User: The target is a bacterial BrnT family toxin: MMGIRFEWDETKSRENKRKHGVSFDEAQTVFLDENAIRYYDPDHSEDEDRFIMLGMSFKLRVLVVCHCYRLDDKIIRIVSARRANKKEAAVYPVRKPRCSQRG
The starting design is an antibody Fv: VH: EVQLVQSGAEVKKPGSSVKVSCKASGYTFTSYDISWVRQAPGQGLEWMGEIDLINGNAYYAQKFQGRVTITADESTSTAYMELSSLRSEDTAVYYCARLSMTRNSLDYWGQGTLVTVSS VL: NFMLTQPHSVSESPGKTVTISCTRSSGKIKKRYLQWYQQRPGSAPTTVIYRGKNRPSGVPDRFSGSIDSSSNSASLTISGLKTEDEADYYCQSLDTDLQEKVFGGGTKLTVL

Computed backbone of the complex, before any changes:
Amino acid sequence: MMGIRFEWDETKSRENKRKHGVSFDEAQTVFLDENAIRYYDPDHSEDEDRFIMLGMSFKLRVLVVCHCYRLDDKIIRIVSARRANKKEAAVYPVRKPRCSQRG
Amino acid sequence: EVQLVQSGAEVKKPGSSVKVSCKASGYTFTSYDISWVRQAPGQGLEWMGEIDLINGNAYYAQKFQGRVTITADESTSTAYMELSSLRSEDTAVYYCARLSMTRNSLDYWGQGTLVTVSS
Amino acid sequence: NFMLTQPHSVSESPGKTVTISCTRSSGKIKKRYLQWYQQRPGSAPTTVIYRGKNRPSGVPDRFSGSIDSSSNSASLTISGLKTEDEADYYCQSLDTDLQEKVFGGGTKLTVL
Repeated sequence: MMGIRFEWDETKSRENKRKHGVSFDEAQTVFLDENAIRYYDPDHSEDEDRFIMLGMSFKLRVLVVCHCYRLDDKIIRIVSARRANKKEAAVYPVRKPRCSQRG
Repeated sequence: EVQLVQSGAEVKKPGSSVKVSCKASGYTFTSYDISWVRQAPGQGLEWMGEIDLINGNAYYAQKFQGRVTITADESTSTAYMELSSLRSEDTAVYYCARLSMTRNSLDYWGQGTLVTVSS
Repeated sequence: NFMLTQPHSVSESPGKTVTISCTRSSGKIKKRYLQWYQQRPGSAPTTVIYRGKNRPSGVPDRFSGSIDSSSNSASLTISGLKTEDEADYYCQSLDTDLQEKVFGGGTKLTVL
């Protein structure tokens, strides 16, 4: 993916791993999950845009990844990440084939 | 320069399906989502859904869930919207538009595709 | 689960100022999800305001956006009206419960 890069504060990544058991290196892999669901996060202040990606990491666990977009959509900044709880994981779809339509 | 070029107008019968294409150029196709918005004659704009081009997952307005399918072909930089079980109320101009998540706005639009559903 | 209500039409003379309202029926209107689009006859829409008050490059500074929390509404203000401003204007917001984009009904601006 030549057009998208990931960034984060390394201190926050280490803190997140200590607190939640999830590194931001793992969290970024959720963005390649074809079954991931993106949400606009309503719980933040007026001046801060945050999004949630609910998806499967390369370690085969469902994560909740809080992120925002920078530099005209060329950068995804990871803010926090954790394992999905039972209710959140139930929203995550059963894996299914990618639906591709060619015109 | 960013361009979104859509397929030509279509005339369809009720109960059939239509598939509209949207070819993107002038930017990295997978860096932005593509949204689909329709406009019935003399009416306002209506969001139908969008596709996240990083992972290929699509999101649909509840009104269209089950009738609309949004896909993309990365190799041709083309997005598609297919609407099935067409009714006369589906007569509209269908637009594709590029979504900027940084701006939360549809910053470039295709020229529109008129789909006419008549018996 | 909300509507964005705009007046059907507004009119004003060249050189004057017009304000187009966009009122959200339930839930708080939020600047960061509020856009305005201009659609000239026979053309696709273009963005004139994003995130409540920001202008894309090429949009004149006589276009401005604002939010009034007490009336739960957004406003698009166009000063120094020109005949080329005659168009339909749509506000757009986000329903975070449904995760859907919502457009207002549109306002036809006539410049007399």
How does it sit on the toxin?

Reply: All structures here, and all verdicts on binding, are computed rather than measured. Numbering is sequential along each chain. Binder residues carry HC (heavy chain) or LC (light chain), and unprefixed residues are the target's.

HC D33, HC E50 and HC D52 form salt bridges with R38. In CDR-H3, HC M101 lies against R38, Y40, F51 and Y69, while HC T102 hydrogen-bonds to D73. The light chain covers Y40 and pairs basic side chains with D47 and D49.

User: HC S31 grazes G3, I4 and D73, and LC K31 pairs with D47. Does a design with HC S31G and LC K31R gain or lose affinity?

Reply: Neither; predicted affinity is conserved, and the start remains the current lead. Arginine keeps the salt bridge and adds a backbone hydrogen bond to E46, while glycine stays peripheral.

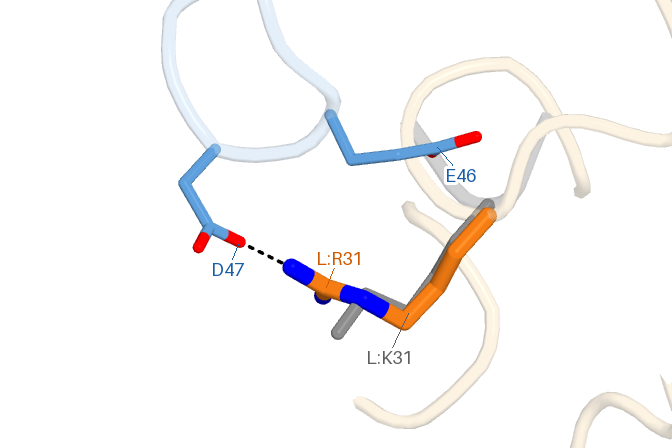
LC K31R, with the old side chain gray, the new one orange, and target E46 and D47 blue. Only one of the repeated predictions is pictured each time, with dashes for its possible hydrogen bonds; the discussion ignores those that don't recur across predictions.

User: HC S100 in CDR-H3 just reaches D73. Is binding preserved, improved or reduced following HC S100D?

Reply: Predicted binding is greatly reduced, and no reliable pose emerges. Repulsion from the acidic D72 and D73 is a plausible cause.

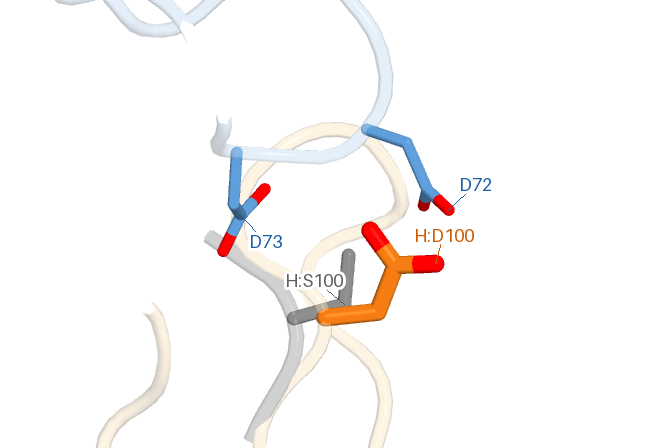
HC S100D, overlaid on the earlier pose beside target D72 and D73.

User: LC Y33 in CDR-L1 hydrogen-bonds to the D41 backbone. Would you expect LC Y33L to destabilise the complex?

Reply: No, it is predicted to be much more stable, and this becomes the current lead. Leucine rests against Y40, which gains contact with LC T96 but loses HC M101 and LC K101. A compact nonpolar side chain probably fits that ring better.

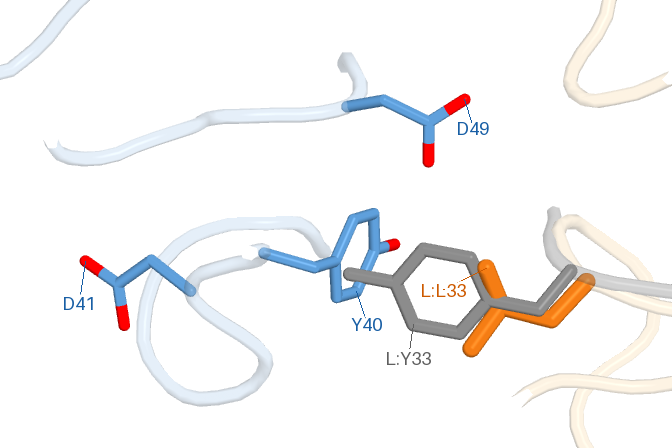
LC Y33L with target Y40, D41 and D49.

User: HC Y59 in CDR-H2 lies against I37 and R38 and bonds to the A36 and R38 backbones. Does HC Y59E gain or lose affinity?

Reply: It loses predicted affinity. Glutamate only brushes I37, and the salt bridge between HC E50 and R38 disappears. Losing the ring's packing and hydrogen bonds likely contributes.

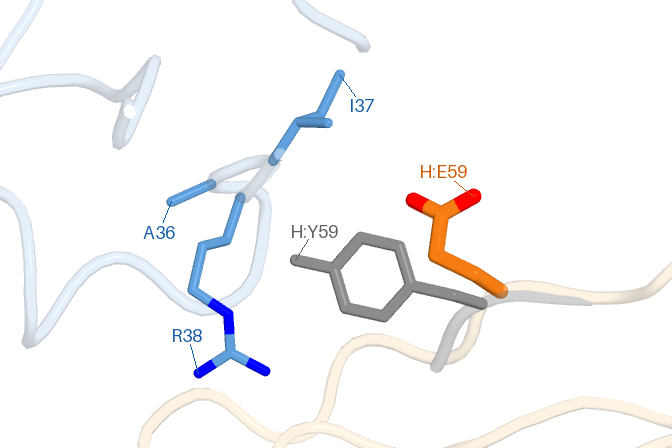
HC Y59E with target A36, I37 and R38.

User: HC S31 makes only glancing contacts, while HC N104 in CDR-H3 hydrogen-bonds to D49. How does binding fare following HC S31T with HC N104Y?

Reply: It falls sharply in the prediction, leaving no trustworthy pose. Tyrosine may be too bulky beside D49, though neither substitution is tested alone.

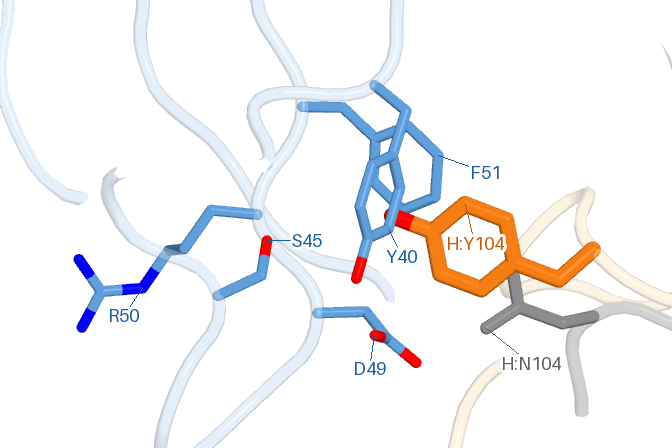
HC N104Y, overlaid on the earlier pose near target Y40, D49 and F51.

User: In CDR-H2, HC D52 pairs with R38, while HC N57 touches N35 and bonds to the E34 and A36 backbones. Would HC D52M with HC N57A destabilise the complex?

Reply: No, modelled stability rises, and both are carried into the current lead. Methionine lies against R38 and M53, alanine meets E34, and HC N55 gains a bond to the F31 backbone. With two acids still serving R38, packing may be worth more than a third, but either substitution could be responsible.

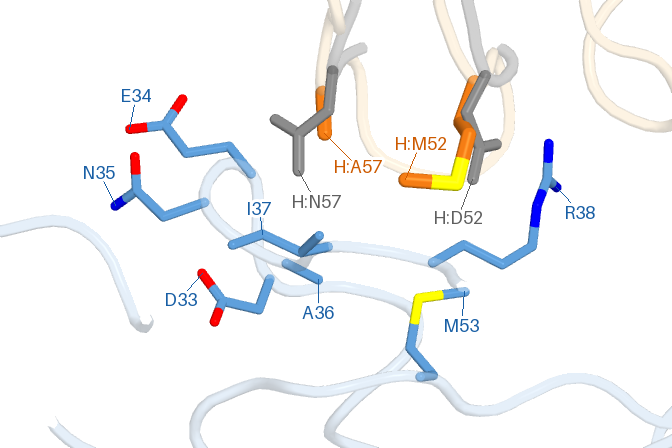
HC D52M and HC N57A with target E34, A36, R38 and M53.

User: HC S100 now hydrogen-bonds to D73, and HC M101 contacts R38, F51 and Y69. Does HC S100Y with HC M101Y gain or lose affinity?

Reply: It loses computed affinity. HC Y100 contacts D72 and D73, and HC Y101 keeps methionine's partners, but HC T102 loses its bond to the D73 backbone. Two large rings may distort the loop's fit.

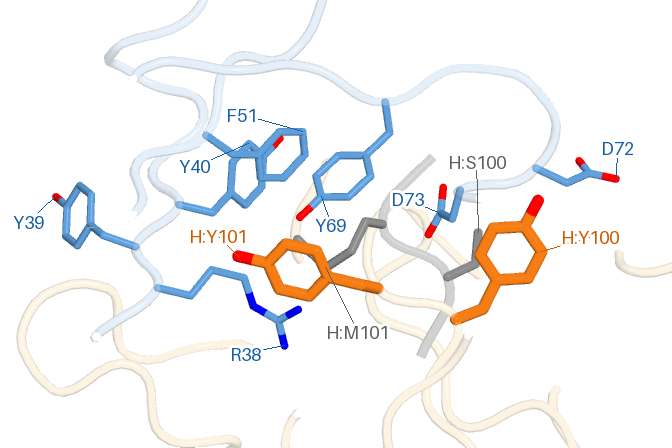
HC S100Y and HC M101Y with target R38, F51, Y69, D72 and D73.

User: LC L33 rests against Y40. Is binding preserved, improved or reduced following LC L33I?

Reply: It is predicted to be preserved, so the current lead keeps leucine. Isoleucine also meets Y40, suggesting that either aliphatic shape fits.

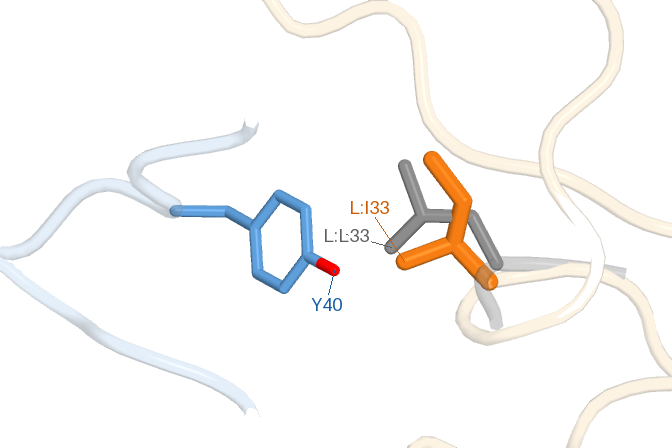
LC L33I with target Y40.

User: HC Y32 in CDR-H1 touches D73 and bonds to the D72 backbone. Would you expect HC Y32N to destabilise the complex?

Reply: No, expected stability stays about the same, and tyrosine is retained. Asparagine hydrogen-bonds to D73, perhaps making up for the lost contacts.

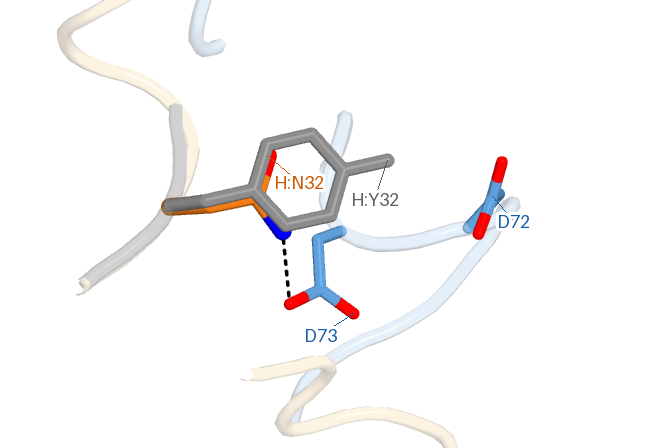
HC Y32N with target D72 and D73.

User: LC R51 in CDR-L2 forms a salt bridge with D49. Does LC R51T gain or lose affinity?

Reply: Neither; modelled affinity is conserved, and the current lead stands. Threonine hardly reaches D49, so this bridge seems dispensable, possibly because LC R32 supplies another.

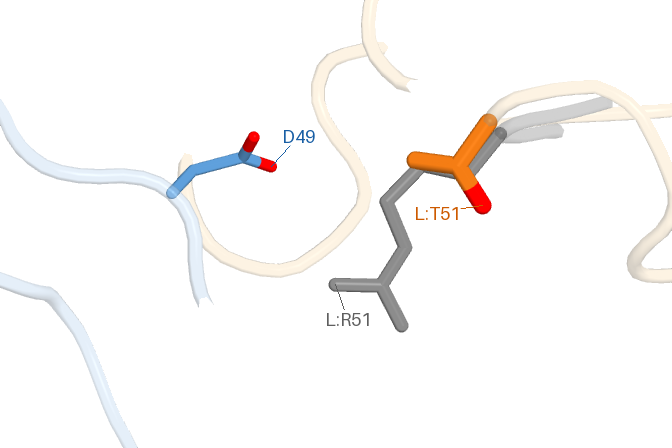
LC R51T with target D49.

User: HC Y32 meets D72 and D73, and HC M101 sits against R38, F51 and Y69. What happens to binding following HC Y32K with HC M101D?

Reply: Predicted binding is reduced. Lysine forms salt bridges with D72 and D73, but aspartate keeps only the backbone bond to D73. Lost nonpolar packing may outweigh the new charge pairs, although the two effects are not separated.

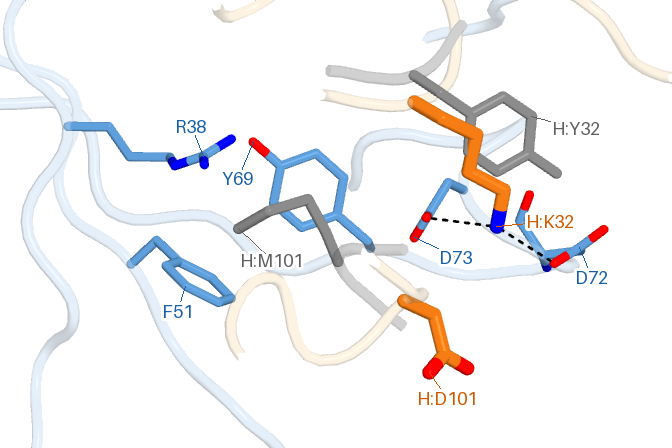
HC Y32K and HC M101D with target R38, F51, Y69, D72 and D73.

User: Would LC L33H, replacing the leucine against Y40, destabilise the complex?

Reply: Yes, that is the prediction. Histidine still touches Y40 and even hydrogen-bonds to D49. Since tyrosine also trails leucine, the site seems to prefer aliphatic side chains to polar rings.

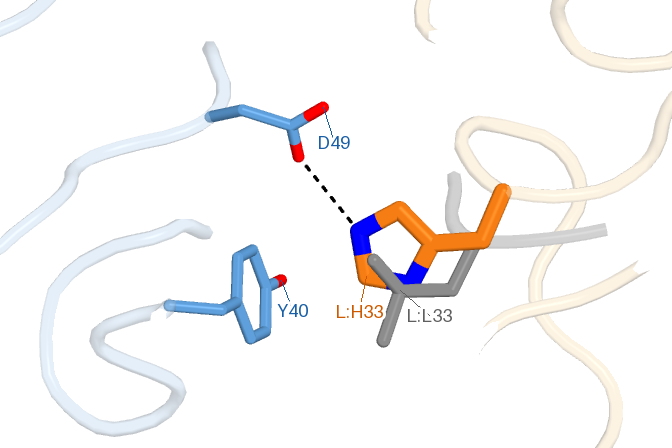
LC L33H with target Y40 and D49.

User: Does HC M101L, at the contact with R38, F51 and Y69, gain or lose affinity?

Reply: Neither; computed affinity holds, and methionine stays. Leucine keeps those partners and the backbone bond to D73, so similar size and hydrophobicity appear sufficient.

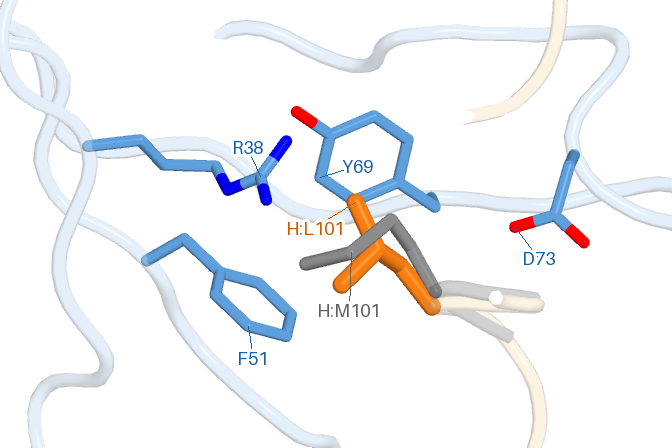
HC M101L with target R38, F51, Y69 and D73.

User: LC Q99 in CDR-L3 lies against Y39 and bonds to the Y40 backbone. Is binding preserved, improved or reduced following LC Q99E?

Reply: Predicted binding is preserved, leaving the current lead unchanged. Glutamate makes the same contacts, which suggests that shape matters more than charge here.

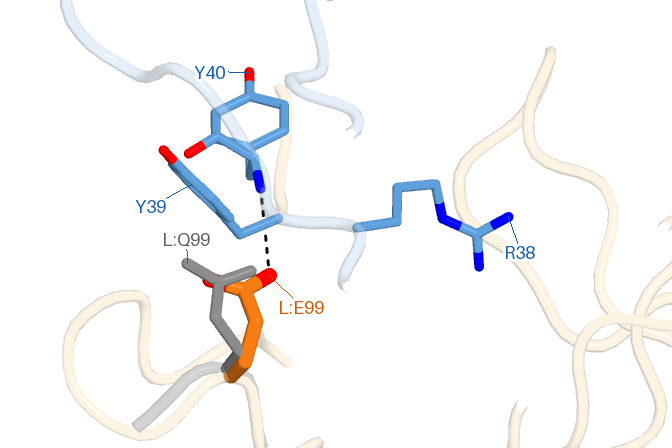
LC Q99E with target R38, Y39 and Y40.

User: HC N55 in CDR-H2 bonds to the F31 and D33 backbones and touches L32 and D33. Would you expect HC N55K to destabilise the complex?

Reply: Yes, the predicted destabilisation is large. Lysine contacts L32 and E34 but loses both hydrogen bonds. Its long side chain probably cannot reproduce the short amide's geometry.

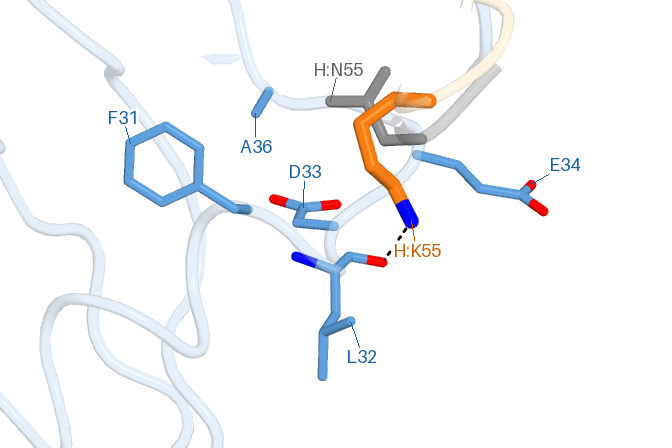
HC N55K with target F31, L32, D33 and E34.

User: HC T102 bonds to the side chain and backbone of D73, and HC M101 contacts R38, F51 and Y69. Does HC M101L with HC T102S gain or lose affinity?

Reply: Neither; expected affinity is conserved, and the pair is not adopted. Leucine again keeps the packing. Serine loses the bond to the D73 backbone but retains the others and touches Y69, which may compensate.

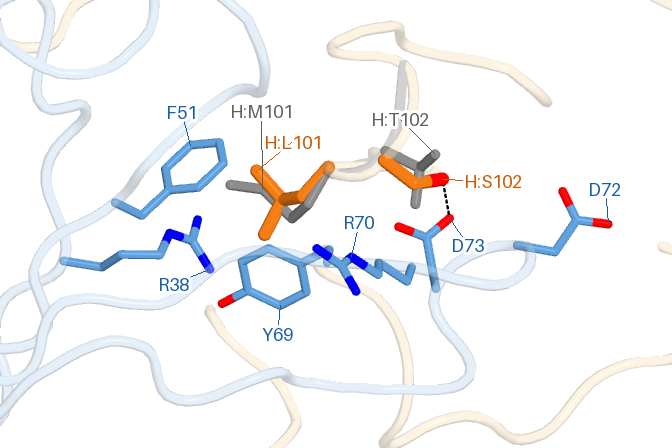
HC M101L and HC T102S with target R38, F51, Y69 and D73.

User: HC A57 touches E34, and LC R51 pairs with D49. How does binding fare following HC A57Y with LC R51H?

Reply: Modelled binding is preserved, so the current lead stays. Tyrosine reaches N35, I37 and P93, and histidine hydrogen-bonds to D49. These contacts may offset the lost links from HC E50 to R38 and from HC N55 to F31.

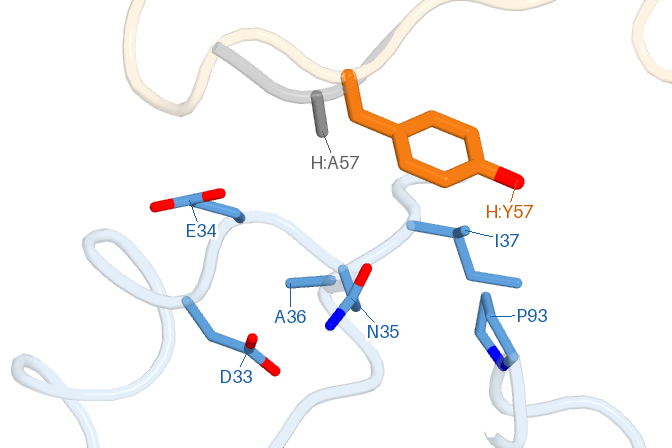
HC A57Y with target E34, N35, I37 and P93.

User: Which design ranks best overall?

Reply: The one carrying LC Y33L, HC D52M and HC N57A, predicted to bind far better than the start: VH: EVQLVQSGAEVKKPGSSVKVSCKASGYTFTSYDISWVRQAPGQGLEWMGEIMLINGAAYYAQKFQGRVTITADESTSTAYMELSSLRSEDTAVYYCARLSMTRNSLDYWGQGTLVTVSS VL: NFMLTQPHSVSESPGKTVTISCTRSSGKIKKRLLQWYQQRPGSAPTTVIYRGKNRPSGVPDRFSGSIDSSSNSASLTISGLKTEDEADYYCQSLDTDLQEKVFGGGTKLTVL

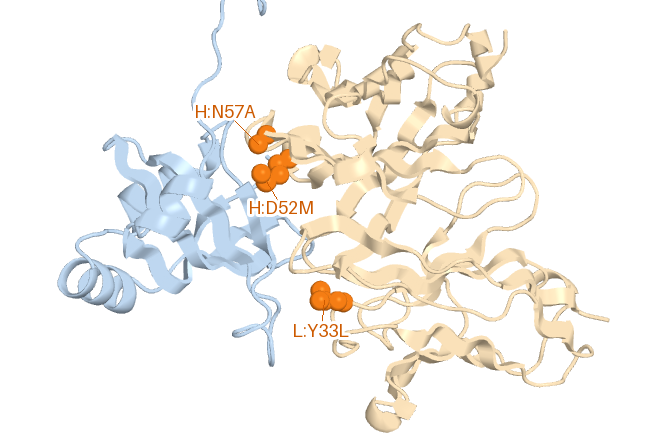
The final complex, with the target pale blue, the binder pale orange and the side chains that differ from the start as orange spheres.

User: What does this target want from a binder?

Reply: The predictions favor medium-sized nonpolar side chains against its strands: leucine or isoleucine at LC 33 beside Y40, and methionine or leucine at HC 101 against R38, F51 and Y69. They also favor HC M52 together with HC A57, while HC D33 and HC E50 balance the charge of R38.

Around that core they favor compact hydrogen-bonding residues: HC N55 for the F31 and D33 backbones, and HC S100 plus threonine or serine at HC 102 for D73. HC N104 and LC R32 engage D49, whereas HC 32, LC 51 and LC 99 tolerate some variation.

They disfavor aspartate at HC 100, lysine at HC 55, glutamate at HC 59 and polar rings at LC 33. Tyrosine at HC 100, HC 101 or HC 104 and aspartate at HC 101 also look risky, though that evidence comes only from paired substitutions.